# Side-chain swaps in a minibinder against quinate/shikimate dehydrogenase

A loop phenylalanine was the landmark of this site on quinate/shikimate dehydrogenase from Gammaproteobacteria, lying against two helices of a 94-residue minibinder.

Target sequence: MKLGLVGQRIQKSQSKKLHEYLGEYYNLGATYDYFDIELDGHQALEDKLAELKEQGYRGVNVTFPYKVWAWDLIEQREHTDPTLGALNTVVLNEDQIKGTNTDCTGFARALQTGLEGKSAGKVLLKGTGGVGRAIAFGLARCDAEHIYLYDESADSQTTLLHALTGAGISASIVEKQDIDACARQCDGLVNATPIGHYTMPGSLFPAELLGSQSWAFDAVYTPVMTQFLTDAQAAGLTLITGFELFLYQGIDAFEFFTGVKVDPEVVRSYFAETGK

Starting binder: MDFDEMIEKLEDAIKSFDEFSRSLNFDGDDEDLEDLRENLEFVKELKAALEKAIEDFNANNDDEEEQKKVREKAKFFLATYDDFMEQIIFFGFE

Structure prediction before any mutation:
Amino acid sequence: MKLGLVGQRIQKSQSKKLHEYLGEYYNLGATYDYFDIELDGHQALEDKLAELKEQGYRGVNVTFPYKVWAWDLIEQREHTDPTLGALNTVVLNEDQIKGTNTDCTGFARALQTGLEGKSAGKVLLKGTGGVGRAIAFGLARCDAEHIYLYDESADSQTTLLHALTGAGISASIVEKQDIDACARQCDGLVNATPIGHYTMPGSLFPAELLGSQSWAFDAVYTPVMTQFLTDAQAAGLTLITGFELFLYQGIDAFEFFTGVKVDPEVVRSYFAETGK
Amino acid sequence: MDFDEMIEKLEDAIKSFDEFSRSLNFDGDDEDLEDLRENLEFVKELKAALEKAIEDFNANNDDEEEQKKVREKAKFFLATYDDFMEQIIFFGFE
Repeated sequence: MKLGLVGQRIQKSQSKKLHEYLGEYYNLGATYDYFDIELDGHQALEDKLAELKEQGYRGVNVTFPYKVWAWDLIEQREHTDPTLGALNTVVLNEDQIKGTNTDCTGFARALQTGLEGKSAGKVLLKGTGGVGRAIAFGLARCDAEHIYLYDESADSQTTLLHALTGAGISASIVEKQDIDACARQCDGLVNATPIGHYTMPGSLFPAELLGSQSWAFDAVYTPVMTQFLTDAQAAGLTLITGFELFLYQGIDAFEFFTGVKVDPEVVRSYFAETGK
Repeated sequence: MDFDEMIEKLEDAIKSFDEFSRSLNFDGDDEDLEDLRENLEFVKELKAALEKAIEDFNANNDDEEEQKKVREKAKFFLATYDDFMEQIIFFGFE
């Protein structure tokens, strides 16, 4: 079975290891190839997908800078809200190209697992870009009561708010002066910004605000234990790490490609042995 | 949305990108970050193309072709900026 990744400057992706291991474990013989193409409008993506389909590729993941273009190109969208606006996973079959967003579905599975099926409750989401959008729709799948949005980009906040309310999801933007009070009354706190990555150290949630919430999620996982998650752990919150998102988005993509139901412990054991 | 309002929002997004770009701790010698540095330069090129399209529109204020060019370049820049932030979030898995 032939799989791949389409994007620009993508040789460092861990998706190859994950899909090839699962292909071996489930006796499918999967190969996962990198297709590094520079963005030249949506035609470059369309031409590449047509080429890969003709070469017998089963499917591909799509990453930087093609995810919004994949949404516009692929009309057959599965497990997506109408206003999600990005795809990261594409099946190339003889009849139809179809797509999904496993950052959204994978986040929902990661959170449902980490919360043992309990509701997400009231959530403060910091970061309203593409990752924040996938997470916000994933929170709705986890019975979020209300999603409070904050980002320093006013346009990004408004765009996400309109996408959520257009899908019937309860959400609002939090003003800067109200953030601390909002954080203290929320059940969950989410970082969906690069802050906490080793290239942009720090935390958006001061340690003194932590303790009244039930759970914390950080989309950053390099390091896995970010400053935010370290502080949240010290405050007694349940942690869902960005590694859990990586794990479940990969599982969801493999299941979407193959129809095979993956045991998450297979993937956890693999990454534990390789020094996660 | 009024086209003039769109231009104001695009100029705010450009400012946001410039501030974001300056806040990144990209070590000059770190080979692991080379893909991120090259993709950052690519987003800067898309930003420059958008700035050029806005400048050309301002010189020809009622031209529907110039409005179309601004919308196209804006989509390239905004979508790619979003995807680049995501690339950083998920970069460097150990």

All structures and binding effects here came from computation, not measurement.

That phenylalanine, target Phe64, met binder helices 2 and 3. Helix 3 continued past target Val131 and Pro194, and the binder's tail reached target Gln14 and Tyr221. Below, residues belong to the binder unless marked as the target's.

## N25V and F93L

Loop residue Asn25 shared a backbone hydrogen bond with target Thr199, while Phe93, in the tail, touched target Gln14, Tyr221, Phe243 and Phe271. Predicted affinity hardly moved, and the starting design remained the current lead. Val25 kept the bond, which needs no particular side chain. Leu93 touched target Gln14 and Lys276, suggesting that the aromatic contacts were dispensable.

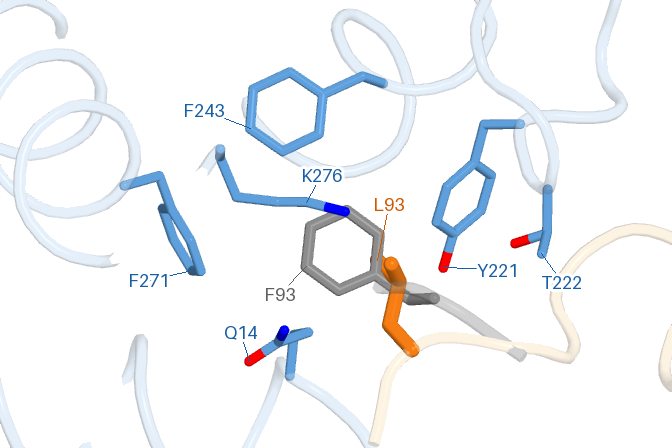
F93L near target Gln14 and Tyr221, with the old side chain gray, the new one orange and target residues blue. Here and below, any dashes link polar atoms that lie close in one sampled model; some don't hold up in repeat predictions, and the text doesn't count them.

## L33N and I89T

Leu33, in helix 2, rested on target Tyr198 and Thr199; Ile89, in helix 3, sat among target Val131, Thr193, Pro194, Ala219 and Val220. This mutant was a poorer predicted binder. Asn33 hydrogen-bonded to target Tyr198, but Thr89 reached only target Ala219 and Val220. Lost hydrophobic packing at either position was a plausible cause.

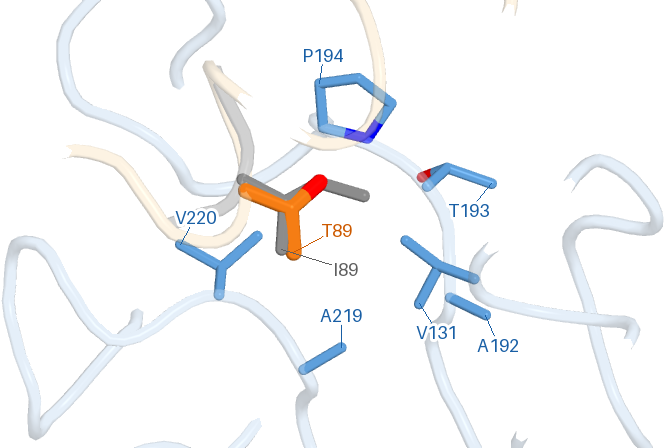
I89T among target Val131, Pro194, Ala219 and Val220.

## F76Q

Phe76, in helix 3, lay against target Gly41 and Trp69. With glutamine there, predicted affinity was essentially unchanged. Gln76 still touched the target tryptophan, so a ring seemed unnecessary.

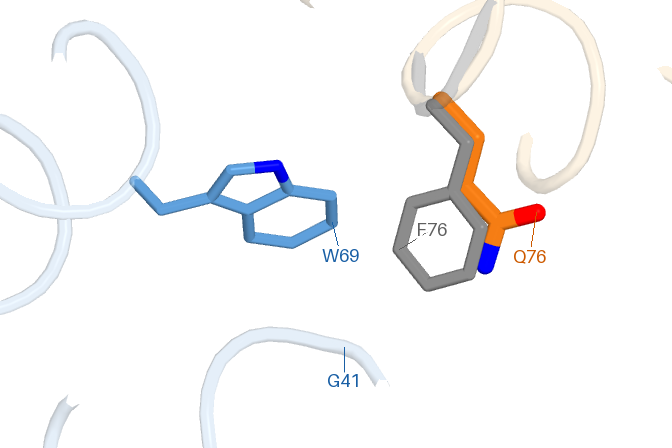
F76Q beside target Gly41 and Trp69.

## E38W and F84W

Glu38, in helix 2, formed a salt bridge with target Arg9, and Phe84, in helix 3, met target Phe64. Predicted affinity was far lower, and the binder could not be placed reliably. Either removing the charge pair or crowding the target ring might explain it.

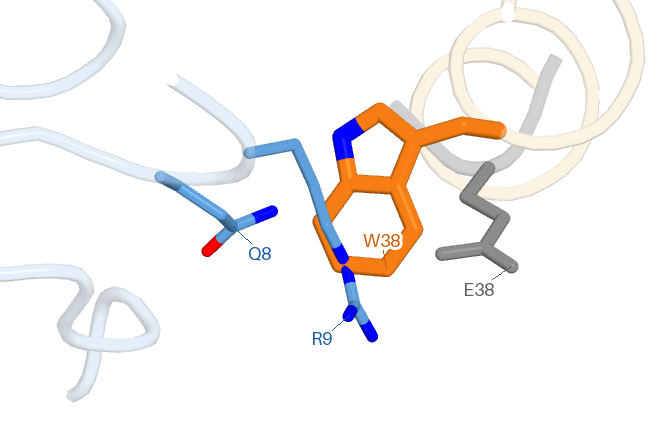
E38W overlaid on the earlier pose, near target Gln8 and Arg9.

## F20R and L46Y

Phe20, in helix 1, covered target Pro194 and Met200, while Leu46, in helix 2, grazed target Leu39. The result was a much poorer predicted binder with no trustworthy complex. Arginine probably suited that nonpolar patch badly, although the larger tyrosine could also have disturbed the helices.

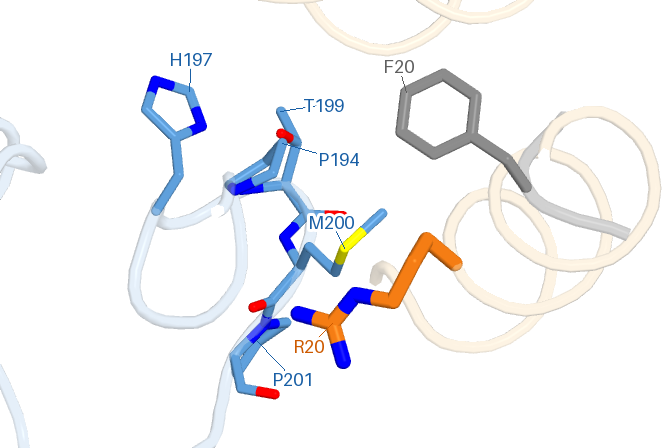
F20R superimposed on the earlier pose, beside target Pro194 and Met200.

## S23K and F91W

Ser23, in helix 1, brushed target Thr199 and Met200. In the tail, Phe91 leaned on target Lys12, and its backbone bonded to target His197 and Thr222. Predicted affinity was higher, and this mutant became the current lead.

Lys23 remained peripheral. Trp91 lay against both target Lys12 and His197, keeping only the backbone bond to target Thr222. The broader indole may have covered this surface better, but neither swap was tested alone.

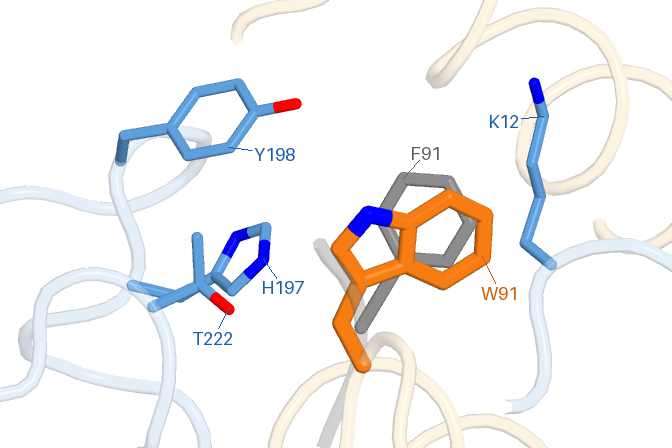
F91W with target Lys12, His197 and Thr222.

## D35F and M85F

Asp35, in helix 2, touched target Arg9, and Met85, in helix 3, touched target Pro194. Two phenylalanines there made a far poorer predicted binder. Phe85 kept the proline contact, but Phe35 met target Lys12 instead, Glu38 lost its packing against target Arg9, and Phe26 and Leu33 left target Thr199. The extra bulk, from either swap, may have unsettled neighbouring contacts.

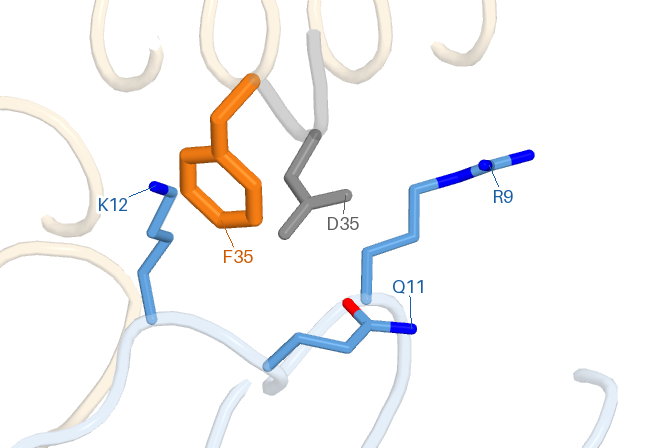
D35F near target Arg9, Gln11 and Lys12.

## F84V

Phe84, whose partner was target Phe64, was now changed alone. Predicted affinity was much lower, with no dependable placement of the binder. Valine is short and a weak helix former, and probably could not replace the ring contact. Together with the earlier tryptophan mutant, this suggested a space sized for phenylalanine.

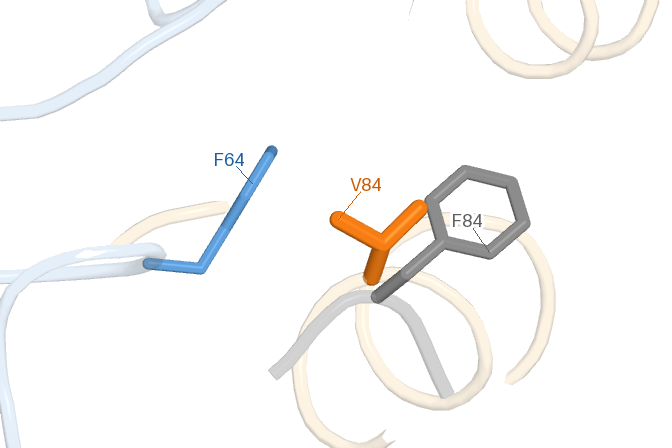
F84V laid over the earlier pose, facing target Phe64.

## F93A

In the current lead, Phe93 touched target Tyr221, Phe246 and Gln249, with a backbone bond to target Ser15. The alanine mutant was a better predicted binder and was carried forward.

Ala93 still touched target Tyr221 and Phe246, and its backbone now bonded to target Ser13, Gln14 and Ser15. A methyl group probably let the main chain settle closer, which the bulkier leucine tried earlier may not have allowed.

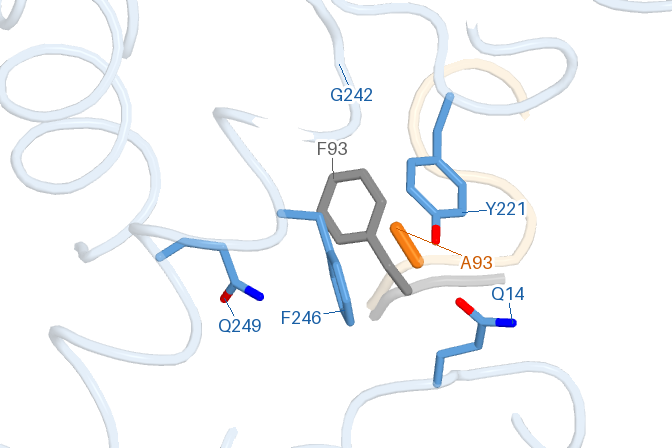
F93A among target Gln14, Tyr221, Phe246 and Gln249.

## F42M and I89F

Phe42, in helix 2, contacted target Gln8, Glu38 and Leu39, while Ile89 nestled by target Val131 and Pro194, its backbone bonded to target Tyr221. Predicted affinity came out far lower. Both replacements found additional neighbours, yet backbone bonds to target Tyr221, Thr222 and Ser13 disappeared. The ring at 89 may have displaced the tail, though F42M could have contributed.

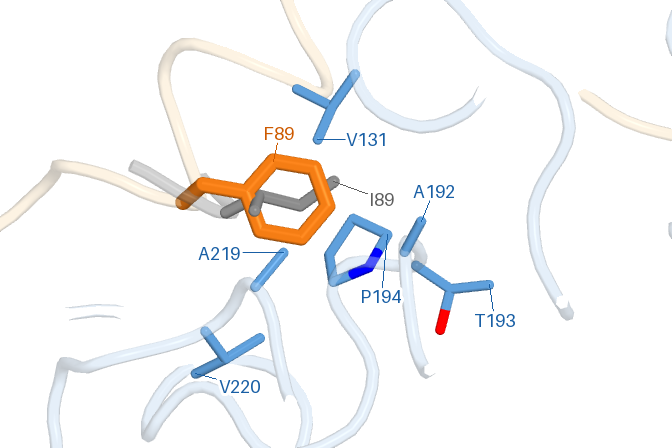
I89F with target Val131, Ala192, Pro194 and Val220.

## I88T

Ile88, in helix 3, pressed against target Pro194 and His197. Threonine gave a poorer predicted binder. It kept the proline contact but met the histidine only through a backbone bond, and Lys9 lost its salt bridge to target Asp155. This spot apparently preferred a fully nonpolar side chain.

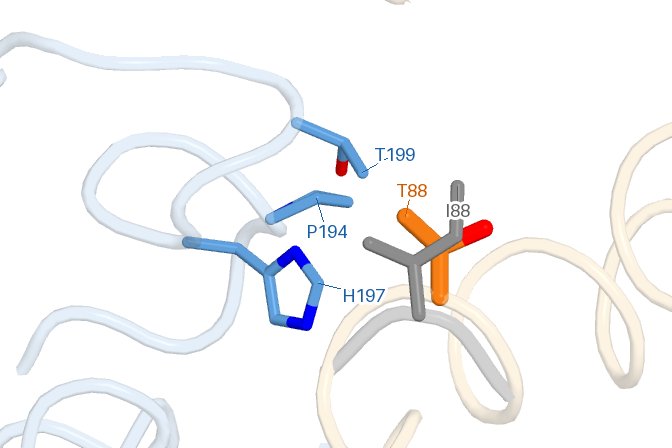
I88T beside target Pro194 and His197.

## F90L

Phe90, at the end of helix 3, touched target Asp103, Val131 and Leu245. The mutant was a comparable predicted binder and was not kept. Leu90 retained only target Val131, so the ring's further reach seemed to add little.

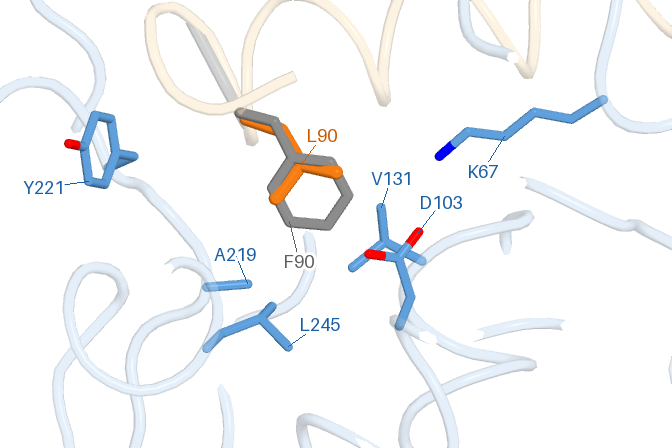
F90L near target Asp103, Val131 and Leu245.

## D32E and N39H

In helix 2, Asp32 formed a salt bridge with target Lys12, while Asn39 hydrogen-bonded to target Gln8 and Arg9 and touched target Phe64. Predicted affinity was sharply lower. The binder shifted, the salt bridge broke, and His39 merely skimmed the target arginine. Histidine probably could not reproduce the compact amide's bonding geometry, though this pair alone could not separate the effects.

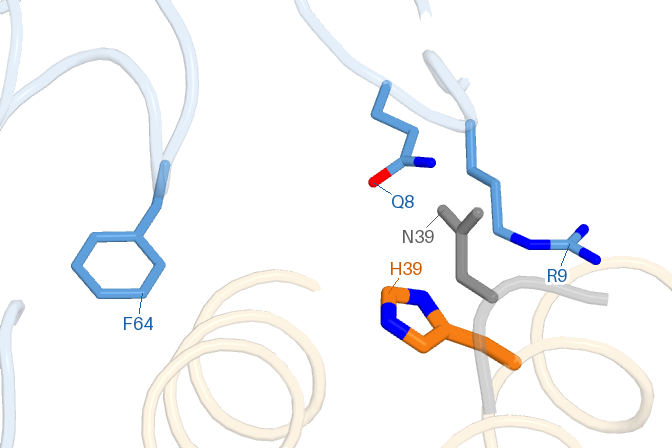
N39H with target Gln8, Arg9 and Phe64.

## F76Y and T80S

Along helix 3, Phe76 spanned target Leu39, Asp40, Gly41 and Trp69, and Thr80 touched target Phe64. Predicted affinity held about level, leaving the current lead in place. Tyr76 added a hydrogen bond to the backbone of target Gly41, while Ser80 made only faint contact. These effects may have been small or offsetting.

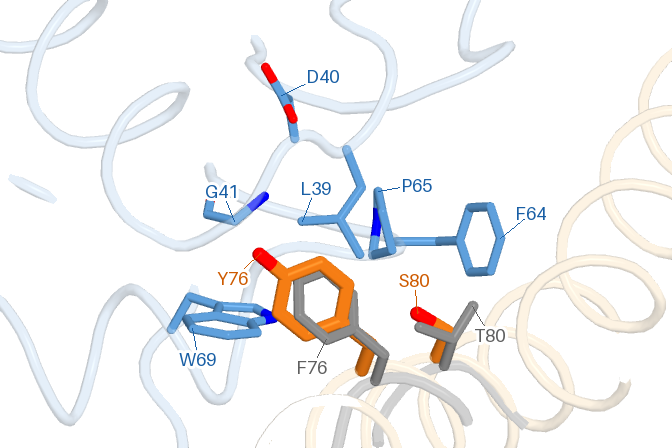
F76Y and T80S near target Gly41, Phe64 and Trp69.

## K75V and G92Q

Lys75, in helix 3, lay on target Trp69 and paired with target Asp72; Gly92, in the tail, shared a backbone bond with target Gln14. This mutant had lower predicted affinity. Val75 kept the tryptophan contact without the salt bridge, Gln92 lost the backbone bond, and Ala93 lost its bonds to target Ser13 and Gln14. Either the missing charge or a less pliable tail could have been responsible.

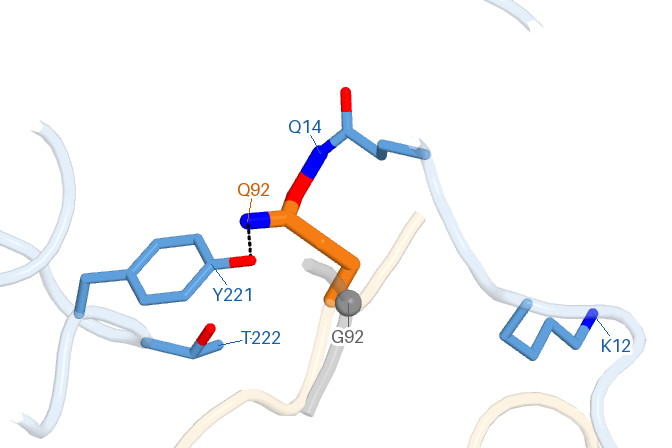
G92Q beside target Lys12, Gln14 and Tyr221.

## D83V and I88E

Asp83, in helix 3, sat against target Phe64 and Pro65, and Ile88 against target Pro194 and His197. A far poorer predicted binder resulted, with no reliable pose to inspect. An unwelcome charge at 88 would fit the threonine result, but the valine's share was unknown.

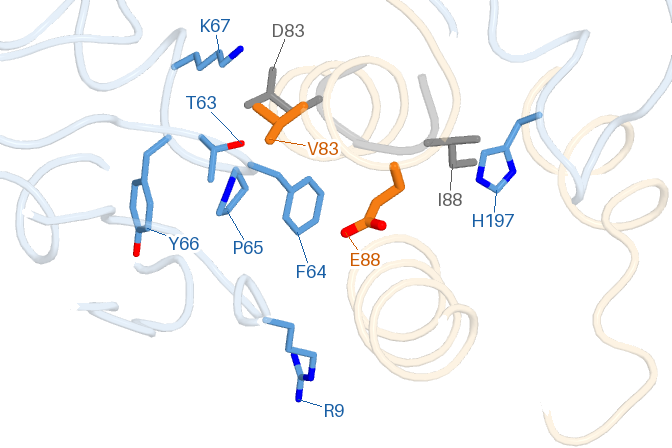
D83V and I88E overlaid on the earlier pose, with target Phe64, Pro65 and His197.

## D32E and I88V

Asp32 paired with target Lys12, and Ile88 contacted target Pro194 and His197. Predicted affinity stayed much the same, and neither swap was kept. Val88 preserved both contacts, consistent with a nonpolar preference. Glu32 lost the salt bridge at little apparent cost, pointing to N39H as the likelier cause of the earlier drop.

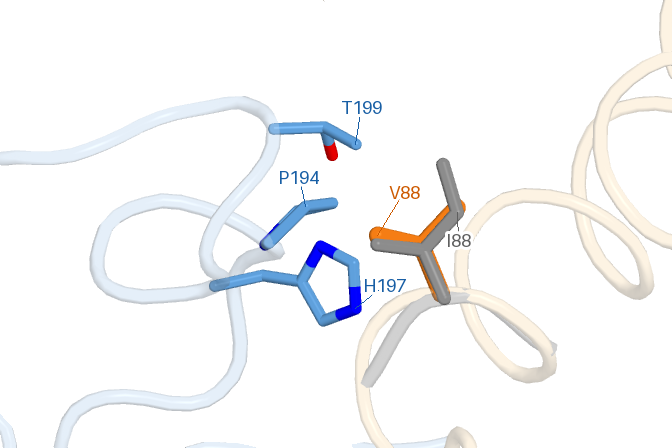
I88V beside target Pro194, His197 and Thr199.

## The resulting design and the target's preferences

The best design carried S23K, F91W and F93A, and was a far better predicted binder than the start.

Final binder: MDFDEMIEKLEDAIKSFDEFSRKLNFDGDDEDLEDLRENLEFVKELKAALEKAIEDFNANNDDEEEQKKVREKAKFFLATYDDFMEQIIFWGAE

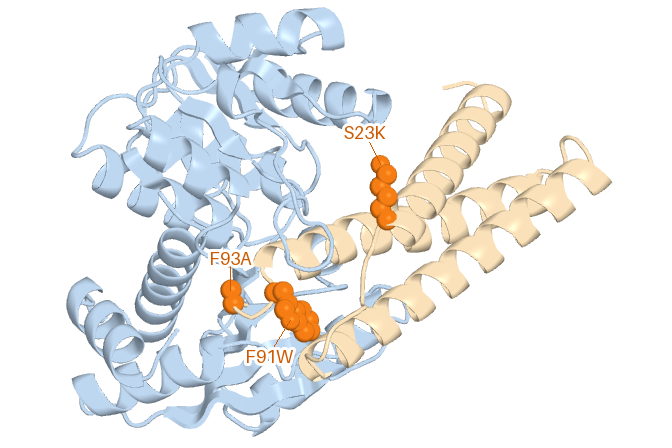
The final complex, with the target pale blue, the binder pale orange, and S23K, F91W and F93A as orange spheres.

The predictions favored a closely fitted nonpolar centre: Phe84 against target Phe64, and isoleucine or valine at 88 against target Pro194 and His197. Paired swaps suggested, less firmly, keeping Ile89 by target Val131, Phe20 on target Met200, the amide of Asn39 at target Gln8 and Arg9, and the salt bridges of Glu38 and Lys75.

In the tail, they favored a small residue at 93, probably with glycine at 92, allowing backbone bonds to target Ser13 through Ser15. Trp91 was supported only in combination with Lys23. Positions 25, 32, 76, 80 and 90 tolerated substitution. The changes to avoid were shrinking Phe84 and making 88 polar, and probably adding bulk at 35, 39, 84 or 89.